Side-chain replacements in a nanobody modeled against a Streptacidiphilus monooxygenase family protein

The target, an antibiotic biosynthesis monooxygenase family protein: MTAVDSAADAGLVRVLLRMEVRPGTEADFEQTWLEIGRRIAEQPANLGQQLVRSTTDPHVYFVVTDWADETSFRTFELSAPHQENRAALNRFRVAGEMTVTRLVHRLEVAS

The starting nanobody: EVKLVESGGGLVQPGGSLRLSCAASGSTSDITEMGWYRQTPGKQRDLVADINIKGYINYGDSVKGRFTISRDNTKNTVYLQMNSLKPEDTAVYYCYGEAHGWRMYWGQGTQVTVSS

The site spans a largely helical stretch of the target from E77 to R93 and nearby strands carrying L17, M19 and M98. Initially, the binder's CDR2 lies against target L78 to Q83, its E33 and E98 pair with target arginines, and its CDR3 residue W102 reaches the strands. Numbering is sequential along each chain, without an antibody scheme. All structures and binding effects here are computed, and none has been tested experimentally.

What does E98D/H100K in CDR3 do to the starting design?

Result: It is predicted to stabilize the complex and becomes the current lead. The shorter binder D98 keeps the salt bridge to target R86 but loses the one to R93. Binder H100 only grazed target R74 and E77, and K100 has no lasting partner. These contacts do not explain the gain.

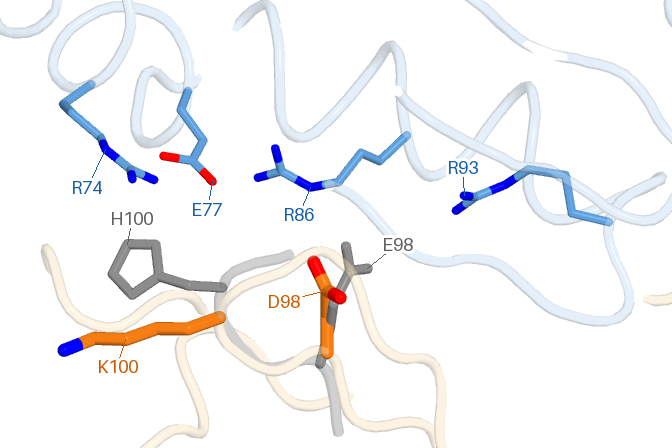
E98D/H100K near target R74, E77, R86 and R93, with old side chains gray, new ones orange and target residues blue. These views use one predicted model apiece and draw its polar contacts as dashes; the description keeps to bonds found in a majority of the models.

How does E33I/Y56F/G101Y compare with the current lead?

Result: Strong destabilization is predicted. In CDR1, isoleucine cannot keep E33's salt bridge to target R86. In CDR2, F56 gives up the tyrosine's packing on target S79 and A80 and its backbone hydrogen bond to Q83. These losses probably outweigh the new packing of binder Y101 on target M98.

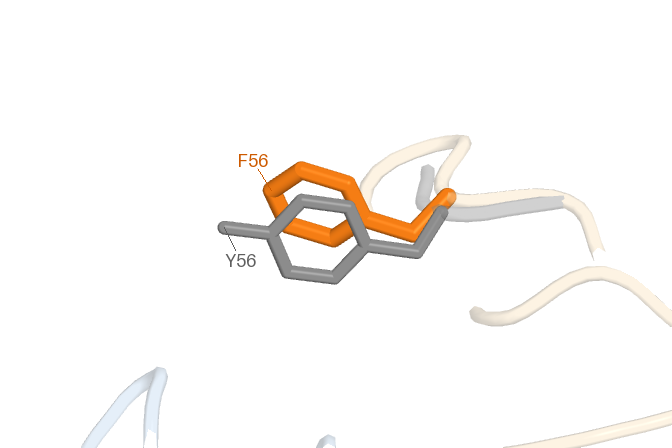
Y56F, with the old binder laid onto the new pose and no target residue near enough to draw.

What follows from G101N/R103T in CDR3?

Result: The pair is predicted to destabilize the complex. Binder position 101 keeps its backbone hydrogen bond to target M98, and position 103 only brushes the target before and after. The cost may come from a shift in pose that separates binder E33 from target R86.

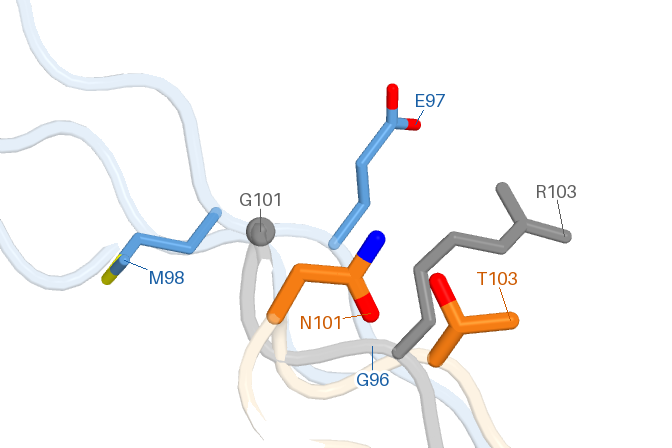
G101N/R103T beside target G96, E97 and M98.

How does E33L/N52K/G101S fare?

Result: The modeled complex is less stable, and the pose moves. Leucine removes the charge that paired binder E33 with target R86. In CDR2, N52 hydrogen-bonded to target Q83 and the L78 backbone, whereas the longer K52 hardly reaches Q83. Either loss could matter. Binder S101 keeps the backbone bond to target M98.

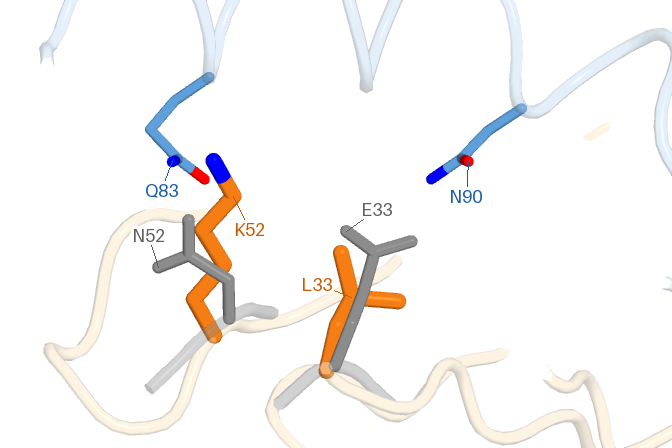
N52K/E33L with target Q83 and N90, the old binder laid onto the new pose.

What is the effect of D50Q/K54I/N58V in CDR2 together with Y96W in CDR3?

Result: This mutant is predicted to destabilize the complex. Binder Q50 loses the aspartate's hydrogen bonds to target Q83, and W96 lies against target N90 without the tyrosine's hydrogen bond. In the shifted pose, binder I54 packs on target Q83 instead of L78, while V58 stays peripheral. Packing seems a poor substitute for the lost polar contacts.

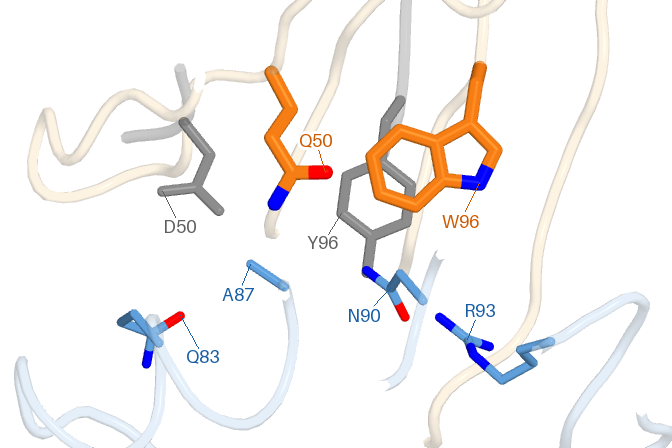
Y96W/D50Q among target Q83, A87, N90 and R93.

What happens with D50S/D98G/G101K?

Result: Predicted stability rises, making this the current lead. The small, polar binder S50 preserves the hydrogen bonds to target Q83, and K101 adds packing on target M98 to its backbone bond. Binder G98 gives up the salt bridge to target R86, but W102 gains contact with target L89 and a backbone hydrogen bond to R93. A better-seated tryptophan may offset the lost charge.

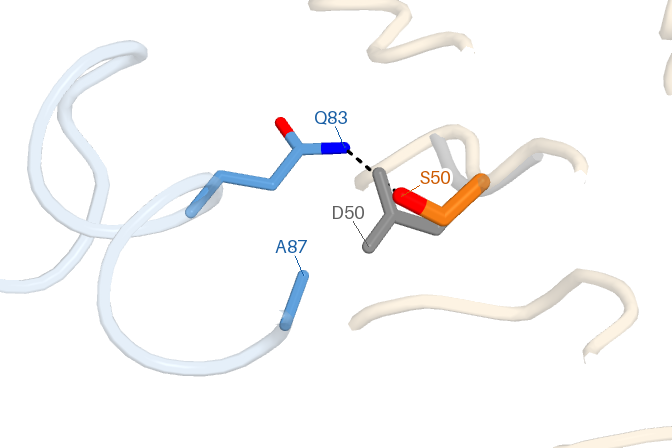
D50S next to target Q83 and A87.

How does the current lead respond to N58D/Y96V?

Result: The complex is predicted to be much less stable. Binder D58 trades packing on target Q83 for a salt bridge to R91, while V96, short and without a hydroxyl, loses target N90. The pose shifts, and framework Y37 also loses its hydrogen bond and packing there. The new charge pair apparently cannot compensate.

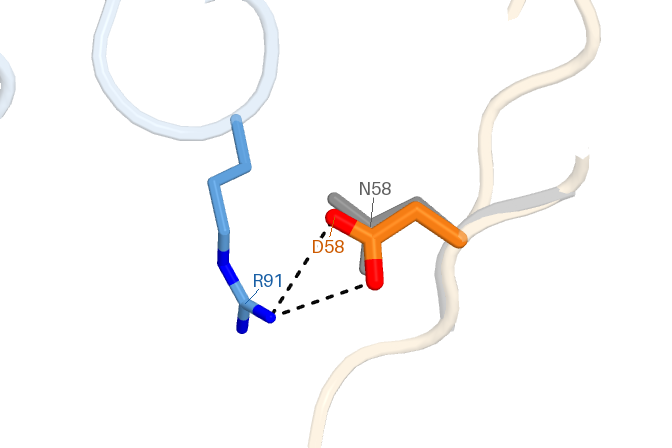
N58D with target R91, the old binder laid onto the new pose.

What does Y56N/N58S/W102L do?

Result: It is predicted to destabilize the complex sharply. Binder W102 spanned target L17, M19, R86, L89, R93 and M98, but the smaller leucine packs only against L17. That is the likeliest cause, although binder N56 also loses target S79 and S58 retreats from Q83.

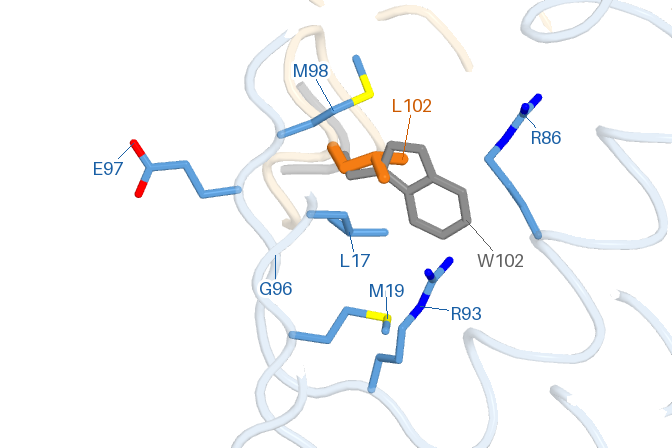
W102L facing target L17, M19, R86, R93 and M98.

What comes of E33N/K101R/W102F/R103E?

Result: Severe destabilization is predicted, and no reliable pose emerges, so the new contacts are unknown. The replacements remove the binder charge that paired with target R86, shrink the tryptophan, and put an acid where binder R103 paired with target E97. Any of these could contribute.

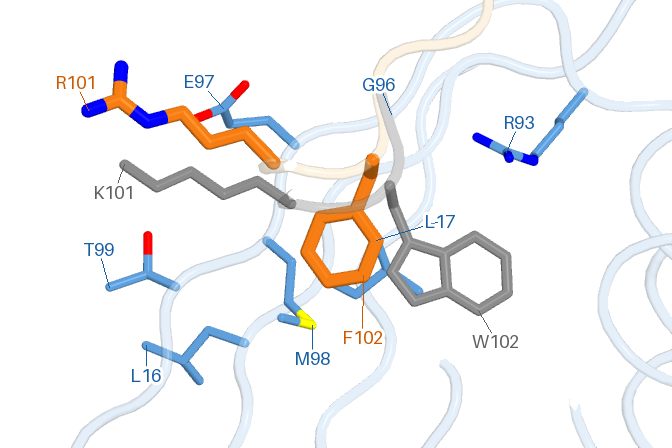
W102F/K101R laid onto the earlier design's pose, near target L17, R93, E97 and M98.

How does T32V/K54Y/G98D/K101S compare?

Result: It is predicted to stabilize the complex and takes over as the current lead. Binder K54 packed only on target L78, whereas Y54 hydrogen-bonds to that backbone and lies across S79, A80 and Q83. In CDR1, V32 gains packing on target Q83. Binder D98 bridges target R86 and R93 and hydrogen-bonds to N90, while S101 keeps only the backbone bond to target M98. The pose shifts, moving binder E33 from target R86 to A87 and N90. The gain cannot be assigned to one replacement.

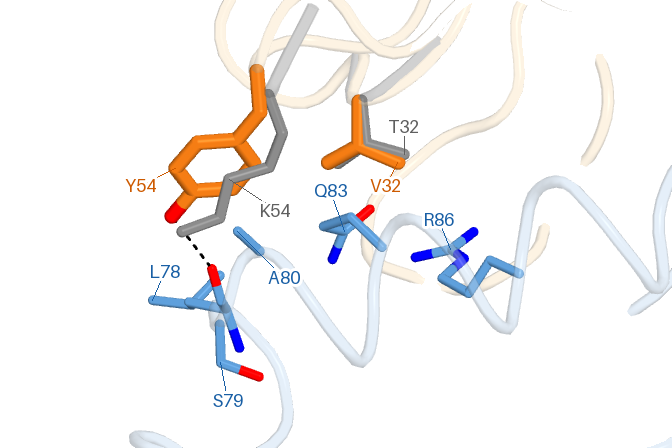
K54Y/T32V with target L78, S79, A80, Q83 and R86, the old binder laid onto the new pose.

What is the effect of M34Y/S50D/I53M?

Result: Predicted stability is essentially unchanged, and the current lead stays. Binder position 34 remains out of contact, and position 50, now away from target Q83, only brushes A87. Binder M53 gains packing on target Q83 as V32 loses it, perhaps an even exchange.

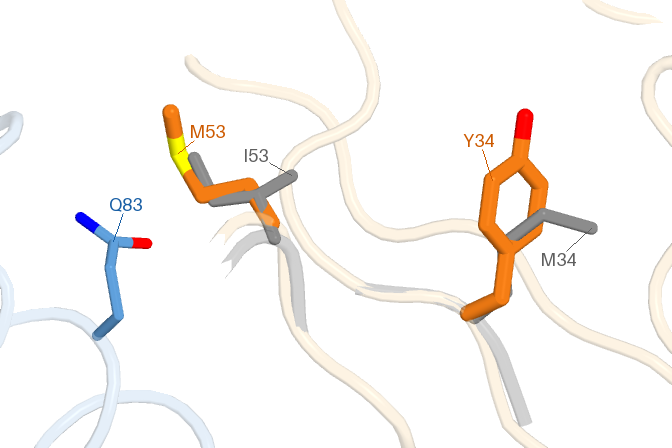
I53M/M34Y with target Q83.

What about I53M/A99S?

Result: The pair is predicted to be about neutral and is not carried forward. Binder M53 again displaces V32 as a partner for target Q83. In CDR3, position 99 bonds to target R86 through its backbone, which serine does just as alanine did.

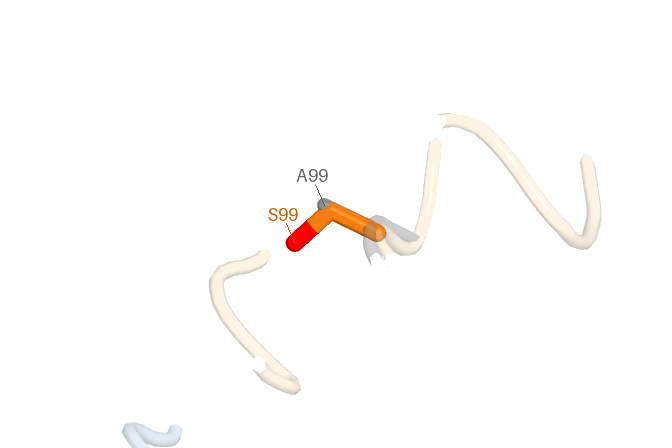
A99S, with no target residue near enough to draw.

How does S50D/A99S fare?

Result: A large drop in stability is predicted, although each replacement has appeared in a neutral mutant. Binder position 50 has no steady partner before or after, and S99 keeps its backbone bond. Binder V32, E33 and Y37 lose contacts with target Q83, A87 and R91, respectively, but the size of the drop is largely unexplained.

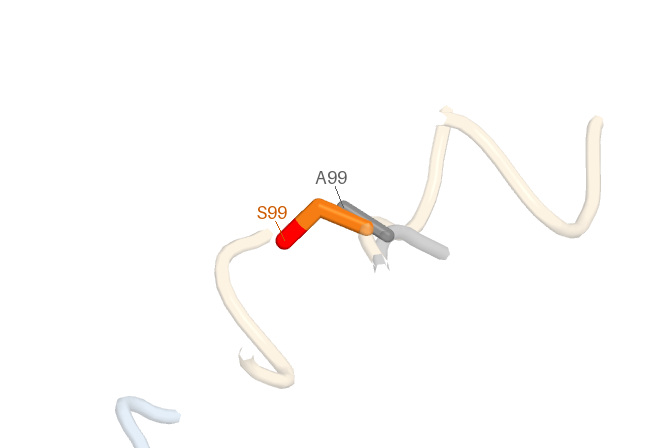
A99S, shown without target residues because none is close enough.

What does D98Y/K100F/W102Y in CDR3 do?

Result: It is predicted to destabilize the complex greatly. Binder Y98 rests on target R86 but cannot form the aspartate's salt bridges, and Y102 retains only target M98 from the tryptophan's broad patch. The pose shifts, and binder F100 gains packing on target R74. An aromatic ring alone seems insufficient at position 102.

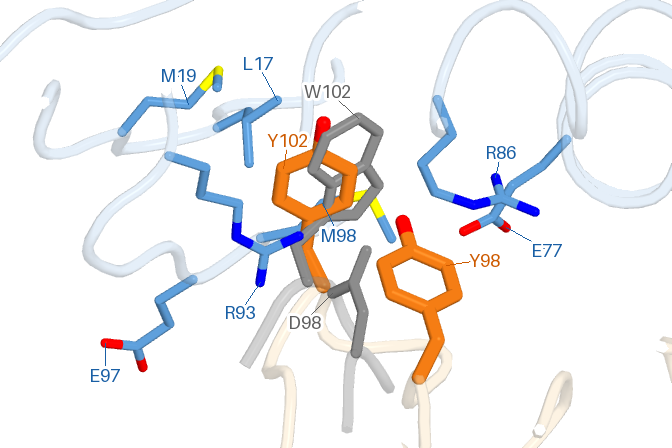
W102Y/D98Y among target L17, M19, R86, R93 and M98.

What follows from Y54F/Y56S/A99S/S101G?

Result: Modeled stability hardly changes, so the current lead stands. Binder F54 loses the hydrogen bond to target L78 yet still covers S79, A80 and Q83, suggesting that the ring matters more than the hydroxyl. Binder S56 swaps packing on target E84 and A87 for a hydrogen bond to E84. Binder positions 99 and 101 keep their backbone bonds.

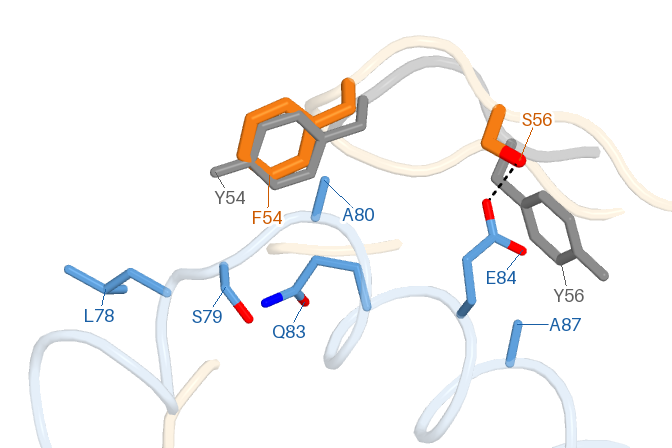
Y54F/Y56S along target L78, S79, A80, Q83, E84 and A87.

How does the complex respond to Y54G/Y59F/D98F?

Result: Destabilization is predicted, with a shift in pose. Glycine strips away the binder ring that covered target S79, A80 and Q83, and F59 in CDR2 loses a backbone hydrogen bond to target R91. Binder F98 packs against target R93 but forfeits the aspartate's polar contacts. The cost may be shared.

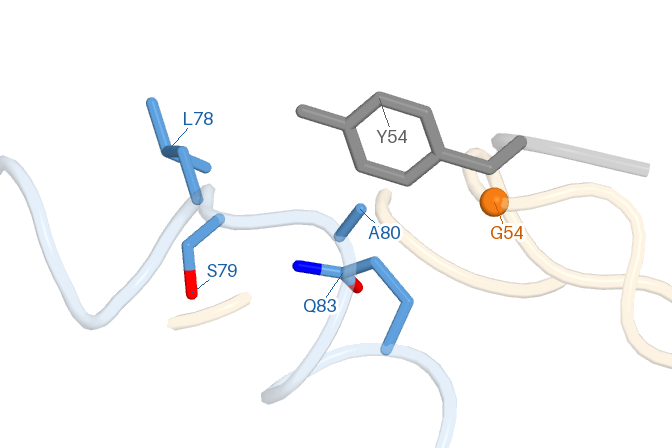
Y54G opposite target L78, S79, A80 and Q83.

What happens with E33S/A99S?

Result: The pair is predicted to destabilize the complex. Binder E33 packed on target A87 and hydrogen-bonded to N90, and the shorter serine holds neither. Binder S99 keeps its backbone bond to target R86, so E33S is the likelier cause, though it is not tested alone.

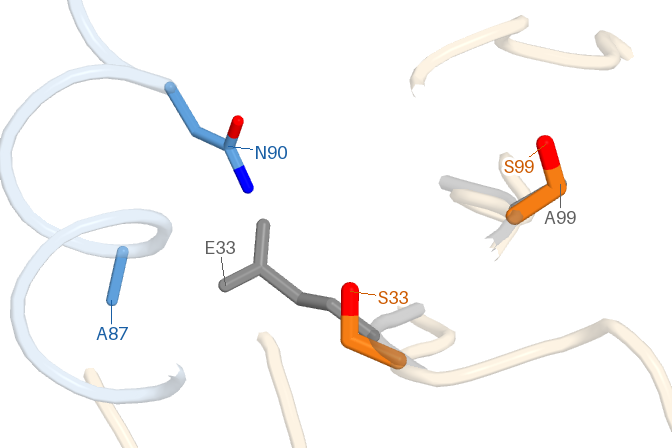
E33S/A99S with target A87 and N90.

The best design overall is the lead reached with T32V/K54Y/G98D/K101S. It differs from the start by T32V/D50S/K54Y/E98D/H100K/G101S and is predicted to form a much more stable complex, with a confidently modeled interface.

Its sequence: EVKLVESGGGLVQPGGSLRLSCAASGSTSDIVEMGWYRQTPGKQRDLVASINIYGYINYGDSVKGRFTISRDNTKNTVYLQMNSLKPEDTAVYYCYGDAKSWRMYWGQGTQVTVSS

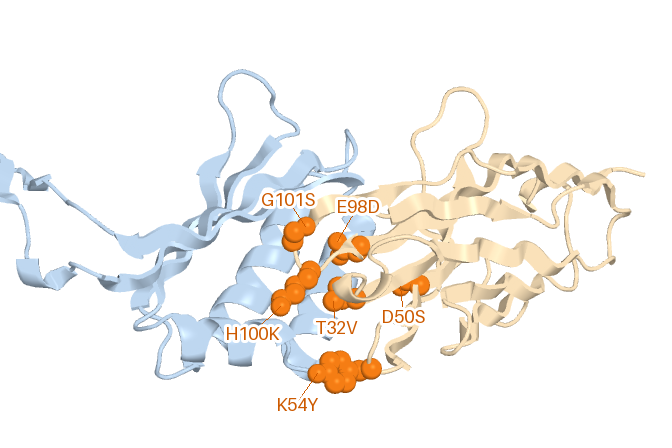
The whole final complex, target pale blue and binder pale orange, with side chains that differ from the start as orange spheres.

For this target, the predictions favor tryptophan at binder position 102, covering the nonpolar L17, M19, L89 and M98 of the target and its flanking arginines. They favor an aromatic ring at binder position 54 over target S79, A80 and Q83, with a nonpolar neighbor such as V32 also against Q83. Acids suit the target's R86, N90 and R93: every mutant replacing binder E33 fares worse, and D98 engages this whole cluster, although an earlier lead manages with glycine there.

Binder positions 99 and 101 bond through their backbones and appear less demanding about side chains. Framework Y37, D46, L47 and W106 extend the final interface to target R22, N90, R91 and V94. The predictions disfavor smaller residues at binder position 102, bulky aromatics at 98, and loss of the reach to target N90 from 33 or 96. These preferences are inferred from replacements made in groups, and changes that look harmless in one combination can be costly in another.